Researcher: How does an antibody grip a site where alanine-rich helices offer little to hold, arginines and glutamines crowd the edges, and a loop exposes an aspartate between glycines? The target is a DUF4936 domain-containing protein from Aquaspirillaceae.

Target sequence: MLSLYVYYRVSPEQHAQRLAQWQALNRALAGRGAPTGQRQQRRDDASTWMEVYPDVPAGFEAAYRQALAAVDGDGQWQACRHEEWFVAGKEGD

Starting antibody Fv: VH: QVQLVQSGAEVKKPGASVKVSCKAFGYTETYGFMHWVRQAPGQGLEWVGWIMLDSGLTNYAQKFQGRVTMTRDTSISTAYMELSRLRSDDTAVYYCARGVYDEGYKLIWGQGTMVTVSS VL: DIQMTQSPSSVSASVGDRVTIACRASESVSKNLNWYQQRPGKAPQLLIYAASKLQSGVPSRFSGSGSGTDFTLTINSLQPEDFATYYCQQSYGNYRTFGGGTKLEIK

Predicted complex (target, then binder):
């Protein structure tokens, strides 16, 4: 079971644009039958955003790529996103 | 097959306005950006602006601030660019473009709309 | 305003050649750099986004590199259909700026 964590910086000038893009990404994910994410900000730095998609189902990565491409337009948002895929840690290793 | 089809060529006098339409066929998703780019005869590409199709939020290049308005009607999958107070140096082909996913990321373009501004 | 400078403004080359086109931004754009191809009388087409990622359907003979202010488009083993004008475009922030273009002509 995979989880996706995505972080990037958002300048004050981009805040309205990025919030609208994040809302559109969630609508695009939902329209593809995929789970929507949670948006967080770093406690001590509101310019650092985190998107969290815990325990996503099989097929999520394809739906996520399609949704992101649809809302990005020219690759700019994809270029600034740091994506990290995690699995559950094993006990007793 | 996703296609963007633009309205036909326009001839305008200085001081008039023009409104170019860009209709999406084969893919009616209301998300993402529609970019507008122009090219004067024999010249390079010039970005005019974008509109976010879901929210209606816009950004325009500084030289077009106050003269350009971008809108959309998601019910008919159509975006519009209106340019006012036309000058002869606004003579150009105007293109619309947007991203799609089709076995990978792809940016698709309309066929272009020639706008001629002459007295 | 971020200004984009392309060089050379034109280049003559033969089929099979390797061609390199440079693009310089007036300030850092990170990896937010796109490359477009435009054939005469046609709409532009995206080749590369995010400095190095190919659009779907673009042949692997095209490659992009760079980050920050200096970027390069490379075409390996030039084909007849590659004779066109190439534009870089910064996509940093809310605005976009094209370079002046590089016309690639058959020798």

Modeller: It has to fit shallow nonpolar patches while finding partners for the polar groups it covers. All structures and outcomes here are computed predictions, plausible but not measured. HC and LC mark the antibody's heavy and light chain residues, numbered sequentially along each chain; unmarked residues are the target's. Each trial is compared with the template, the best design so far.

Researcher: What does glutamine in place of HC Gly32 do?

Modeller: This CDR-H1 glycine makes a backbone hydrogen bond with the target's Ala70. The replacement is predicted to destabilize the complex. No reliable pose emerges, but such a close backbone approach may leave little room for a side chain.

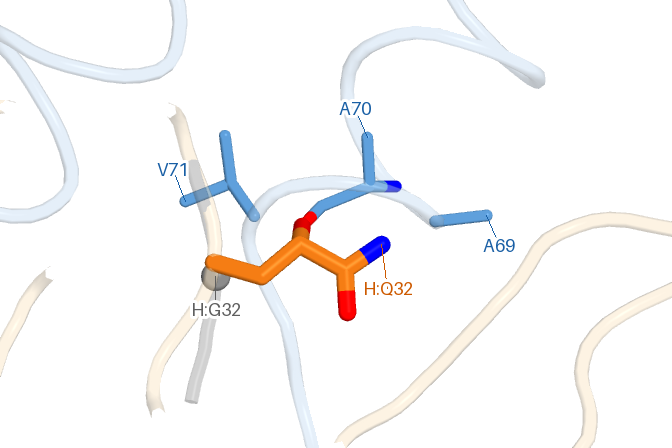
Glutamine in place of HC Gly32 near Ala69, Ala70 and Val71, with the old residue gray, the new one orange and target residues blue. These views use one predicted model apiece and draw its polar contacts as dashes; only those that persist from model to model count as bonds in the text.

Researcher: And asparagine in place of LC Tyr49?

Modeller: That framework tyrosine grazes Asp74, Gly75 and Gln78. The change is predicted to be neutral, so the template stays. Asparagine still brushes Asp74 and Gly75, and gains and losses elsewhere may cancel.

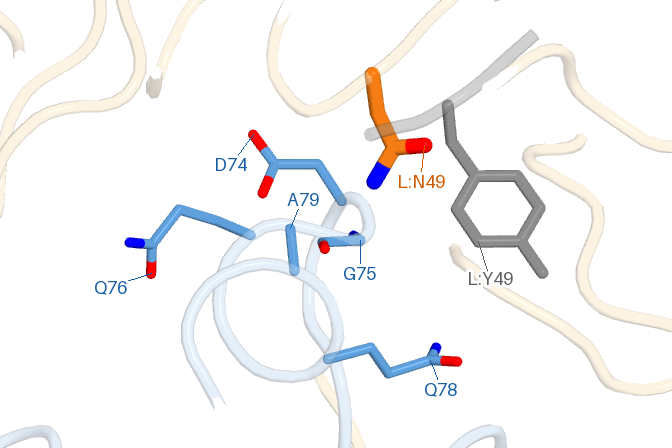
Asparagine in place of LC Tyr49, beside target Asp74, Gly75 and Gln78.

Researcher: What about glutamate in place of HC Tyr101?

Modeller: The tyrosine, in CDR-H3, lies against Arg65, Gln66 and Ala69. Computed binding goes down. The new contacts are uncertain, though a possible attraction to Arg65 seems a poor trade for a ring covering the helix.

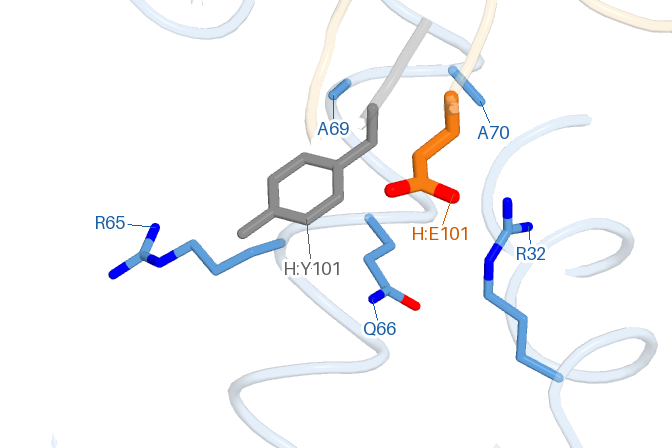
Glutamate in place of HC Tyr101, near target Arg65, Gln66 and Ala69.

Researcher: Methionine in place of HC Tyr31?

Modeller: This CDR-H1 ring rests on Ala28 and Val71. Methionine is predicted to impair binding. Its placement is unresolved; a flexible chain may fit this patch less well than a rigid ring.

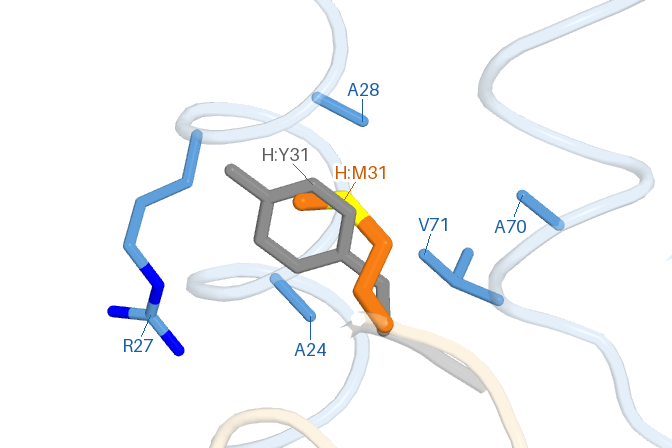
Methionine in place of HC Tyr31, near target Ala28 and Val71.

Researcher: How does arginine in place of HC His35 fare?

Modeller: The histidine, in CDR-H1, sits against Asp74. The replacement is predicted to be deleterious, and it yields no dependable structure. Asp74 already forms a salt bridge with LC Arg96, so another long cation could bring crowding and repulsion.

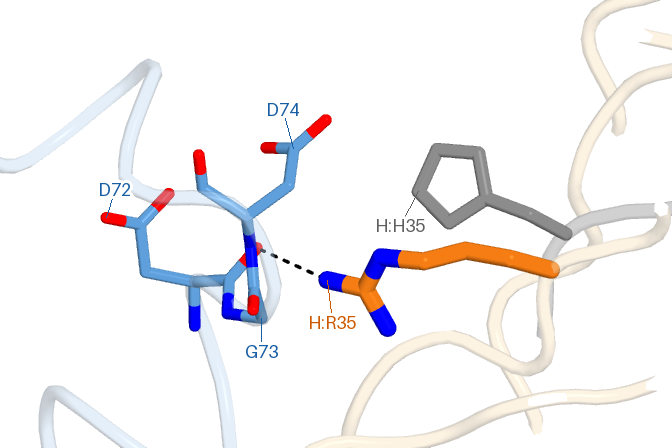
Arginine in place of HC His35, near target Asp72, Gly73 and Asp74.

Researcher: And phenylalanine in place of HC Leu57?

Modeller: This CDR-H2 leucine meets Ala16 and Gln17. Computed binding goes down sharply. Without a trustworthy pose, I can only suggest that the ring is too bulky to lie against that helix.

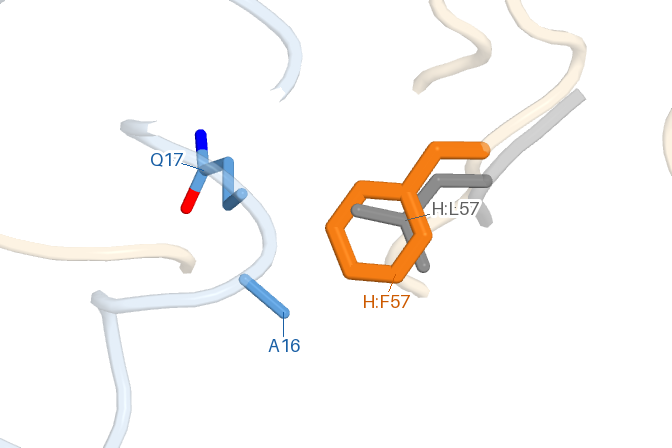
Phenylalanine in place of HC Leu57, beside target Ala16 and Gln17.

Researcher: What happens with tryptophan in place of HC Tyr31?

Modeller: The template still has tyrosine on Ala28 and Val71. Tryptophan is predicted to destabilize the complex. Its contacts cannot be assigned, but the larger ring may overfill the space between the helices.

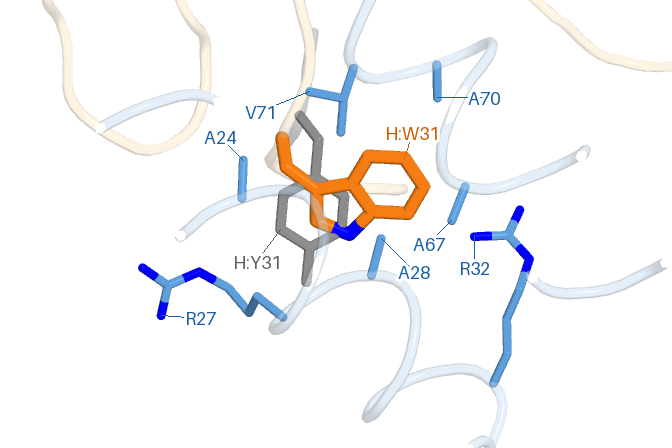
Tryptophan in place of HC Tyr31, among target Ala24, Ala28, Ala70 and Val71.

Researcher: Take aspartate in place of HC Tyr31 together with arginine in place of HC Tyr101.

Modeller: The first tyrosine covers Ala28 and Val71, the second Arg65, Gln66 and Ala69. The pair is predicted to impair binding severely, with no settled pose. Charge beside nonpolar residues and repulsion from Arg65 are both plausible costs, which this trial cannot separate.

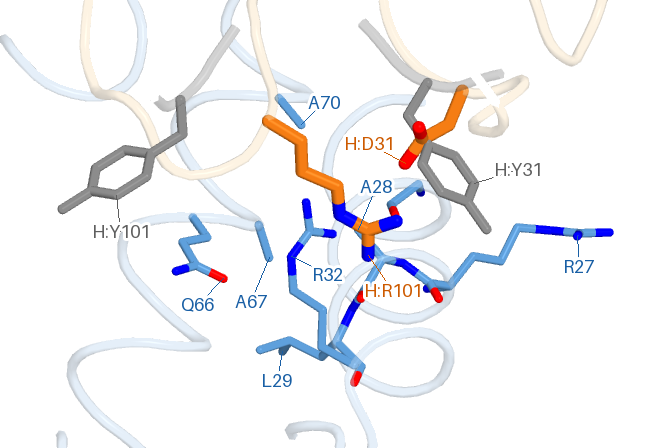
Aspartate in place of HC Tyr31 and arginine in place of HC Tyr101, overlaid on the template's pose near target Ala28, Arg32, Gln66 and Ala70.

Researcher: Glycine in place of HC Tyr105?

Modeller: This CDR-H3 tyrosine contacts Ala69 and Asp74 and hydrogen-bonds to the Gly73 backbone. Computed binding goes down. The resulting geometry is unclear, but removing the ring probably leaves a gap between helix and loop.

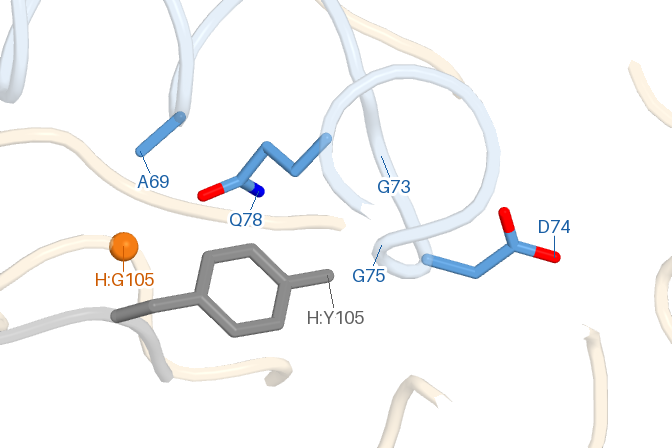
Glycine in place of HC Tyr105, overlaid on the template's pose near target Ala69, Gly73 and Asp74.

Researcher: What of valine in place of HC Tyr31, with glycine in place of LC Ser91?

Modeller: The tyrosine touches Ala28 and Val71, and the CDR-L3 serine touches Gln76. Together the replacements are predicted to improve binding, and both enter the template. Valine nestles against Ala24, Ala70 and Val71, while glycine only skims Gln76. Elsewhere, HC Glu29 reaches Ala70, HC Leu107 meets Asp74, and HC Gly99 gains a backbone hydrogen bond with Gly73. Smaller residues may let the antibody settle closer, though neither can be credited alone.

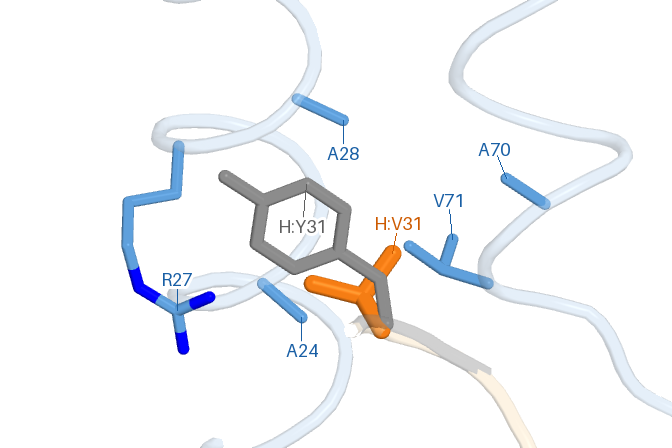
Valine in place of HC Tyr31, near target Ala24, Ala70 and Val71.

Researcher: How about lysine in place of HC Leu107?

Modeller: That CDR-H3 leucine now leans on Asp74. Lysine is predicted to be deleterious. It scarcely reaches Gly73 and Asp74 and forms no salt bridge, while HC Val31 loses Ala70. It seems to give up packing without earning a charge pair.

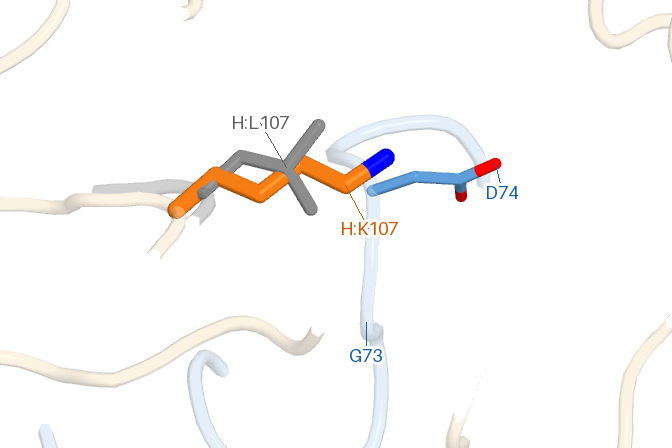
Lysine in place of HC Leu107, beside target Gly73 and Asp74.

Researcher: Tryptophan in place of LC Asn32?

Modeller: This CDR-L1 asparagine hydrogen-bonds to the backbone and side chain of Gln76. The replacement is predicted to destabilize the complex. Tryptophan lies against Gln76 and Cys80 without those bonds, HC Val31 shifts from Ala24 and Ala70 to Ala28, and HC Gly99 loses its bond to Gly73. Added surface apparently fails to repay the lost polar pairing.

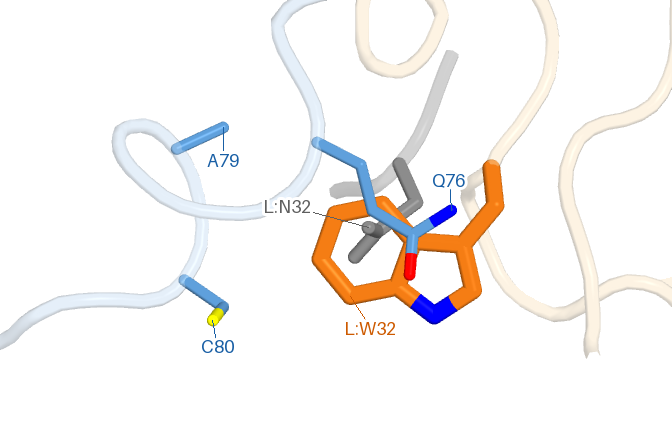
Tryptophan in place of LC Asn32, near target Gln76, Ala79 and Cys80.

Researcher: And leucine in place of HC Glu29, plus arginine in place of LC Lys31?

Modeller: The CDR-H1 glutamate forms a salt bridge with Arg32 and contacts Ala70; the CDR-L1 lysine just brushes Ala79. Computed binding goes down steeply, and the variant cannot be placed reliably. Losing the salt bridge is a reasonable suspect, but neither replacement is tested alone.

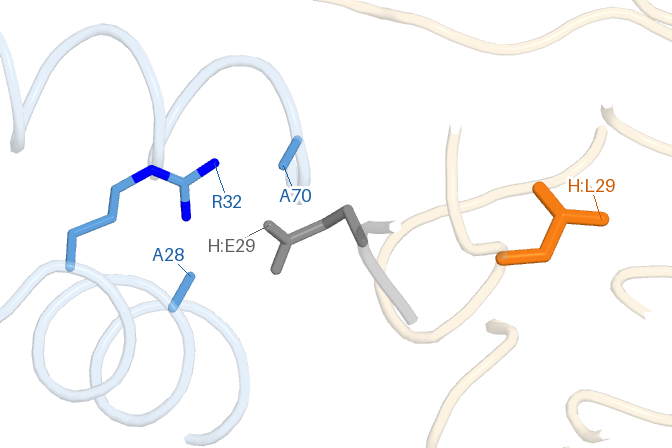
Leucine in place of HC Glu29, overlaid on the template's pose near target Ala28, Arg32 and Ala70.

Researcher: What comes of tryptophan in place of HC Gly99 and isoleucine in place of HC Leu107?

Modeller: Within CDR-H3, the glycine bonds to the Gly73 backbone and the leucine contacts Asp74. The combination is predicted to impair binding. Tryptophan presses on Gly73 and Asp74 without the backbone bond, and isoleucine makes no lasting contact. HC Tyr105 gains a hydrogen bond to Asp72 but loses its bond to Gly73 and its hold on Asp74. Together they probably disturb the fit around the loop.

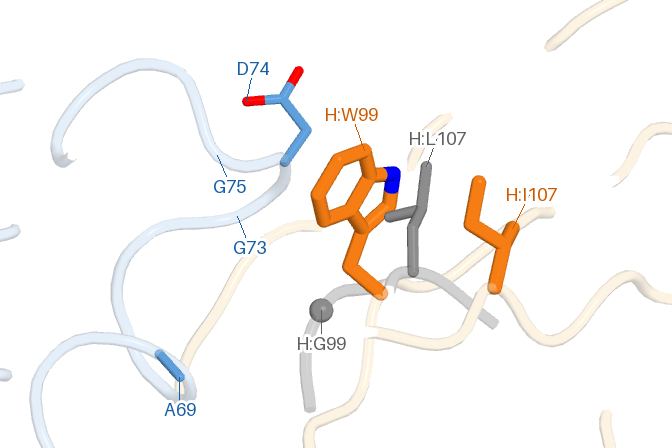
Tryptophan in place of HC Gly99 and isoleucine in place of HC Leu107, near target Gly73, Asp74 and Gly75.

Researcher: Phenylalanine in place of HC Tyr105?

Modeller: In this template the tyrosine covers Ala69, Asp74 and Gly75 and hydrogen-bonds to the backbone from Gly73 to Gly75. Phenylalanine is predicted to stabilize the complex and is carried forward. The ring keeps its packing without those bonds, and LC Tyr49 settles onto Gly75. Perhaps the hydroxyl's bonds do not repay the cost of taking it out of water.

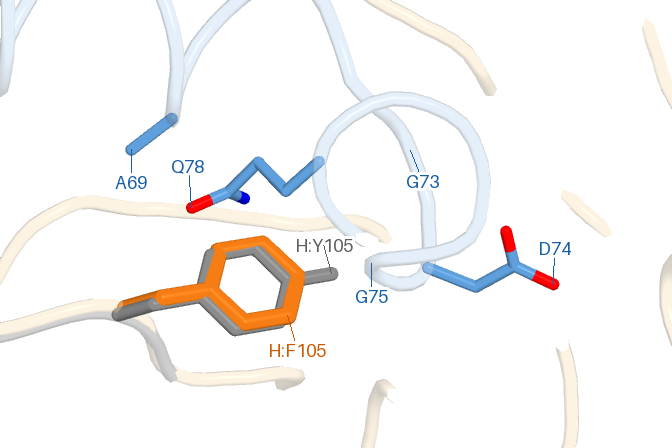
Phenylalanine in place of HC Tyr105, near target Ala69, Asp74 and Gly75.

Researcher: And glycine in place of HC Phe105?

Modeller: The ring spans Ala69, Asp74 and Gly75. Without it, computed binding goes down. Glycine hardly reaches Ala69, HC Phe33 loses Asp72 and Gly73, and HC His35 loses Asp74. New light chain contacts with Asp74 and Gln17 evidently fall short, suggesting that the ring also supports its neighbours.

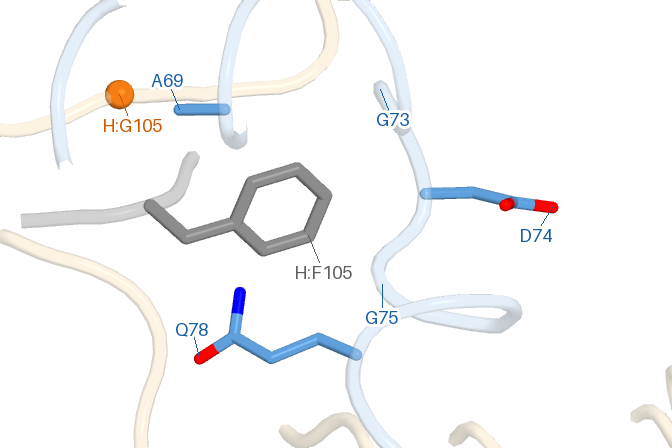
Glycine in place of HC Phe105, near target Ala69, Asp74 and Gly75.

Researcher: What about glutamine in place of HC Phe33?

Modeller: This CDR-H1 ring touches Gln17, Gln21, Val71, Asp72 and Gly73. Glutamine is predicted to be beneficial and joins the template. It keeps Asp72 and Gly73 and adds a backbone-to-backbone hydrogen bond with Ala70. LC Gln89 gains a hydrogen bond to Gln76, although HC Val31 loses Val71. The slimmer side chain may allow the backbones to align better.

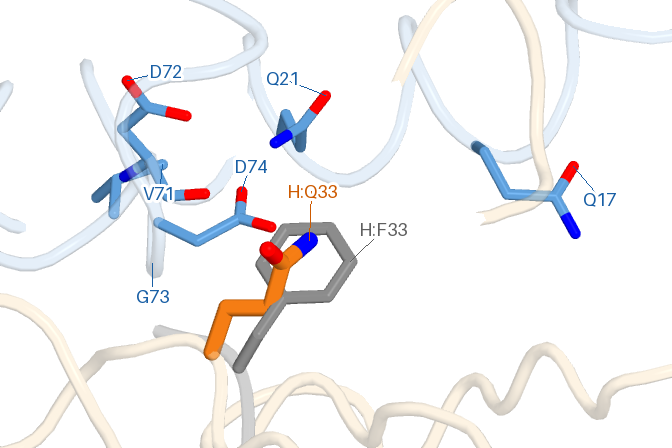
Glutamine in place of HC Phe33, near target Gln17, Gln21, Asp72 and Gly73.

Researcher: Which design ranks highest overall?

Modeller: The one carrying HC Val31, HC Gln33, HC Phe105 and LC Gly91. Its predicted binding is far better than the starting design's, and its interface is modelled with confidence.

Its sequence: VH: QVQLVQSGAEVKKPGASVKVSCKAFGYTETVGQMHWVRQAPGQGLEWVGWIMLDSGLTNYAQKFQGRVTMTRDTSISTAYMELSRLRSDDTAVYYCARGVYDEGFKLIWGQGTMVTVSS VL: DIQMTQSPSSVSASVGDRVTIACRASESVSKNLNWYQQRPGKAPQLLIYAASKLQSGVPSRFSGSGSGTDFTLTINSLQPEDFATYYCQQGYGNYRTFGGGTKLEIK

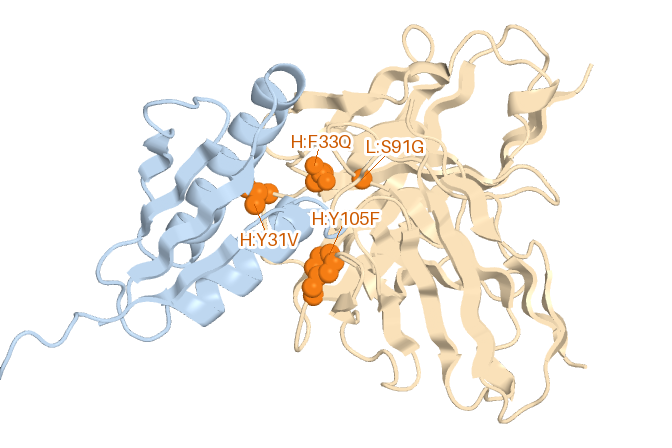
The whole final complex, with the target pale blue, the binder pale orange and side chains that differ from the start as orange spheres.

Researcher: So what does this target want from a binder?

Modeller: The predictions favor a close fit around the loop from Gly73 to Gln76. LC Arg96 pairs with Asp74, while HC His35, HC Leu107 and an aromatic ring at HC position 105, preferably phenylalanine, enclose it. The amides of LC Asn32, LC Asn34 and LC Gln89 hydrogen-bond to Gln76, and HC Gln33 and HC Gly99 make backbone bonds with Ala70 and Gly73.

On the helices, the favored design sets HC Glu29 and HC Asp54 against Arg32 and Arg27, the ring of HC Tyr101 over Arg65, Gln66 and Ala69, and the hydrophobic HC Trp50, HC Met52 and HC Leu57 along Gln17 and Gln21. Compact HC Val31 and LC Gly91 are favored as a pair.

The predictions argue against adding bulk where the antibody already lies close, placing more positive charge beside Asp74, and stripping the rings from HC positions 101 and 105.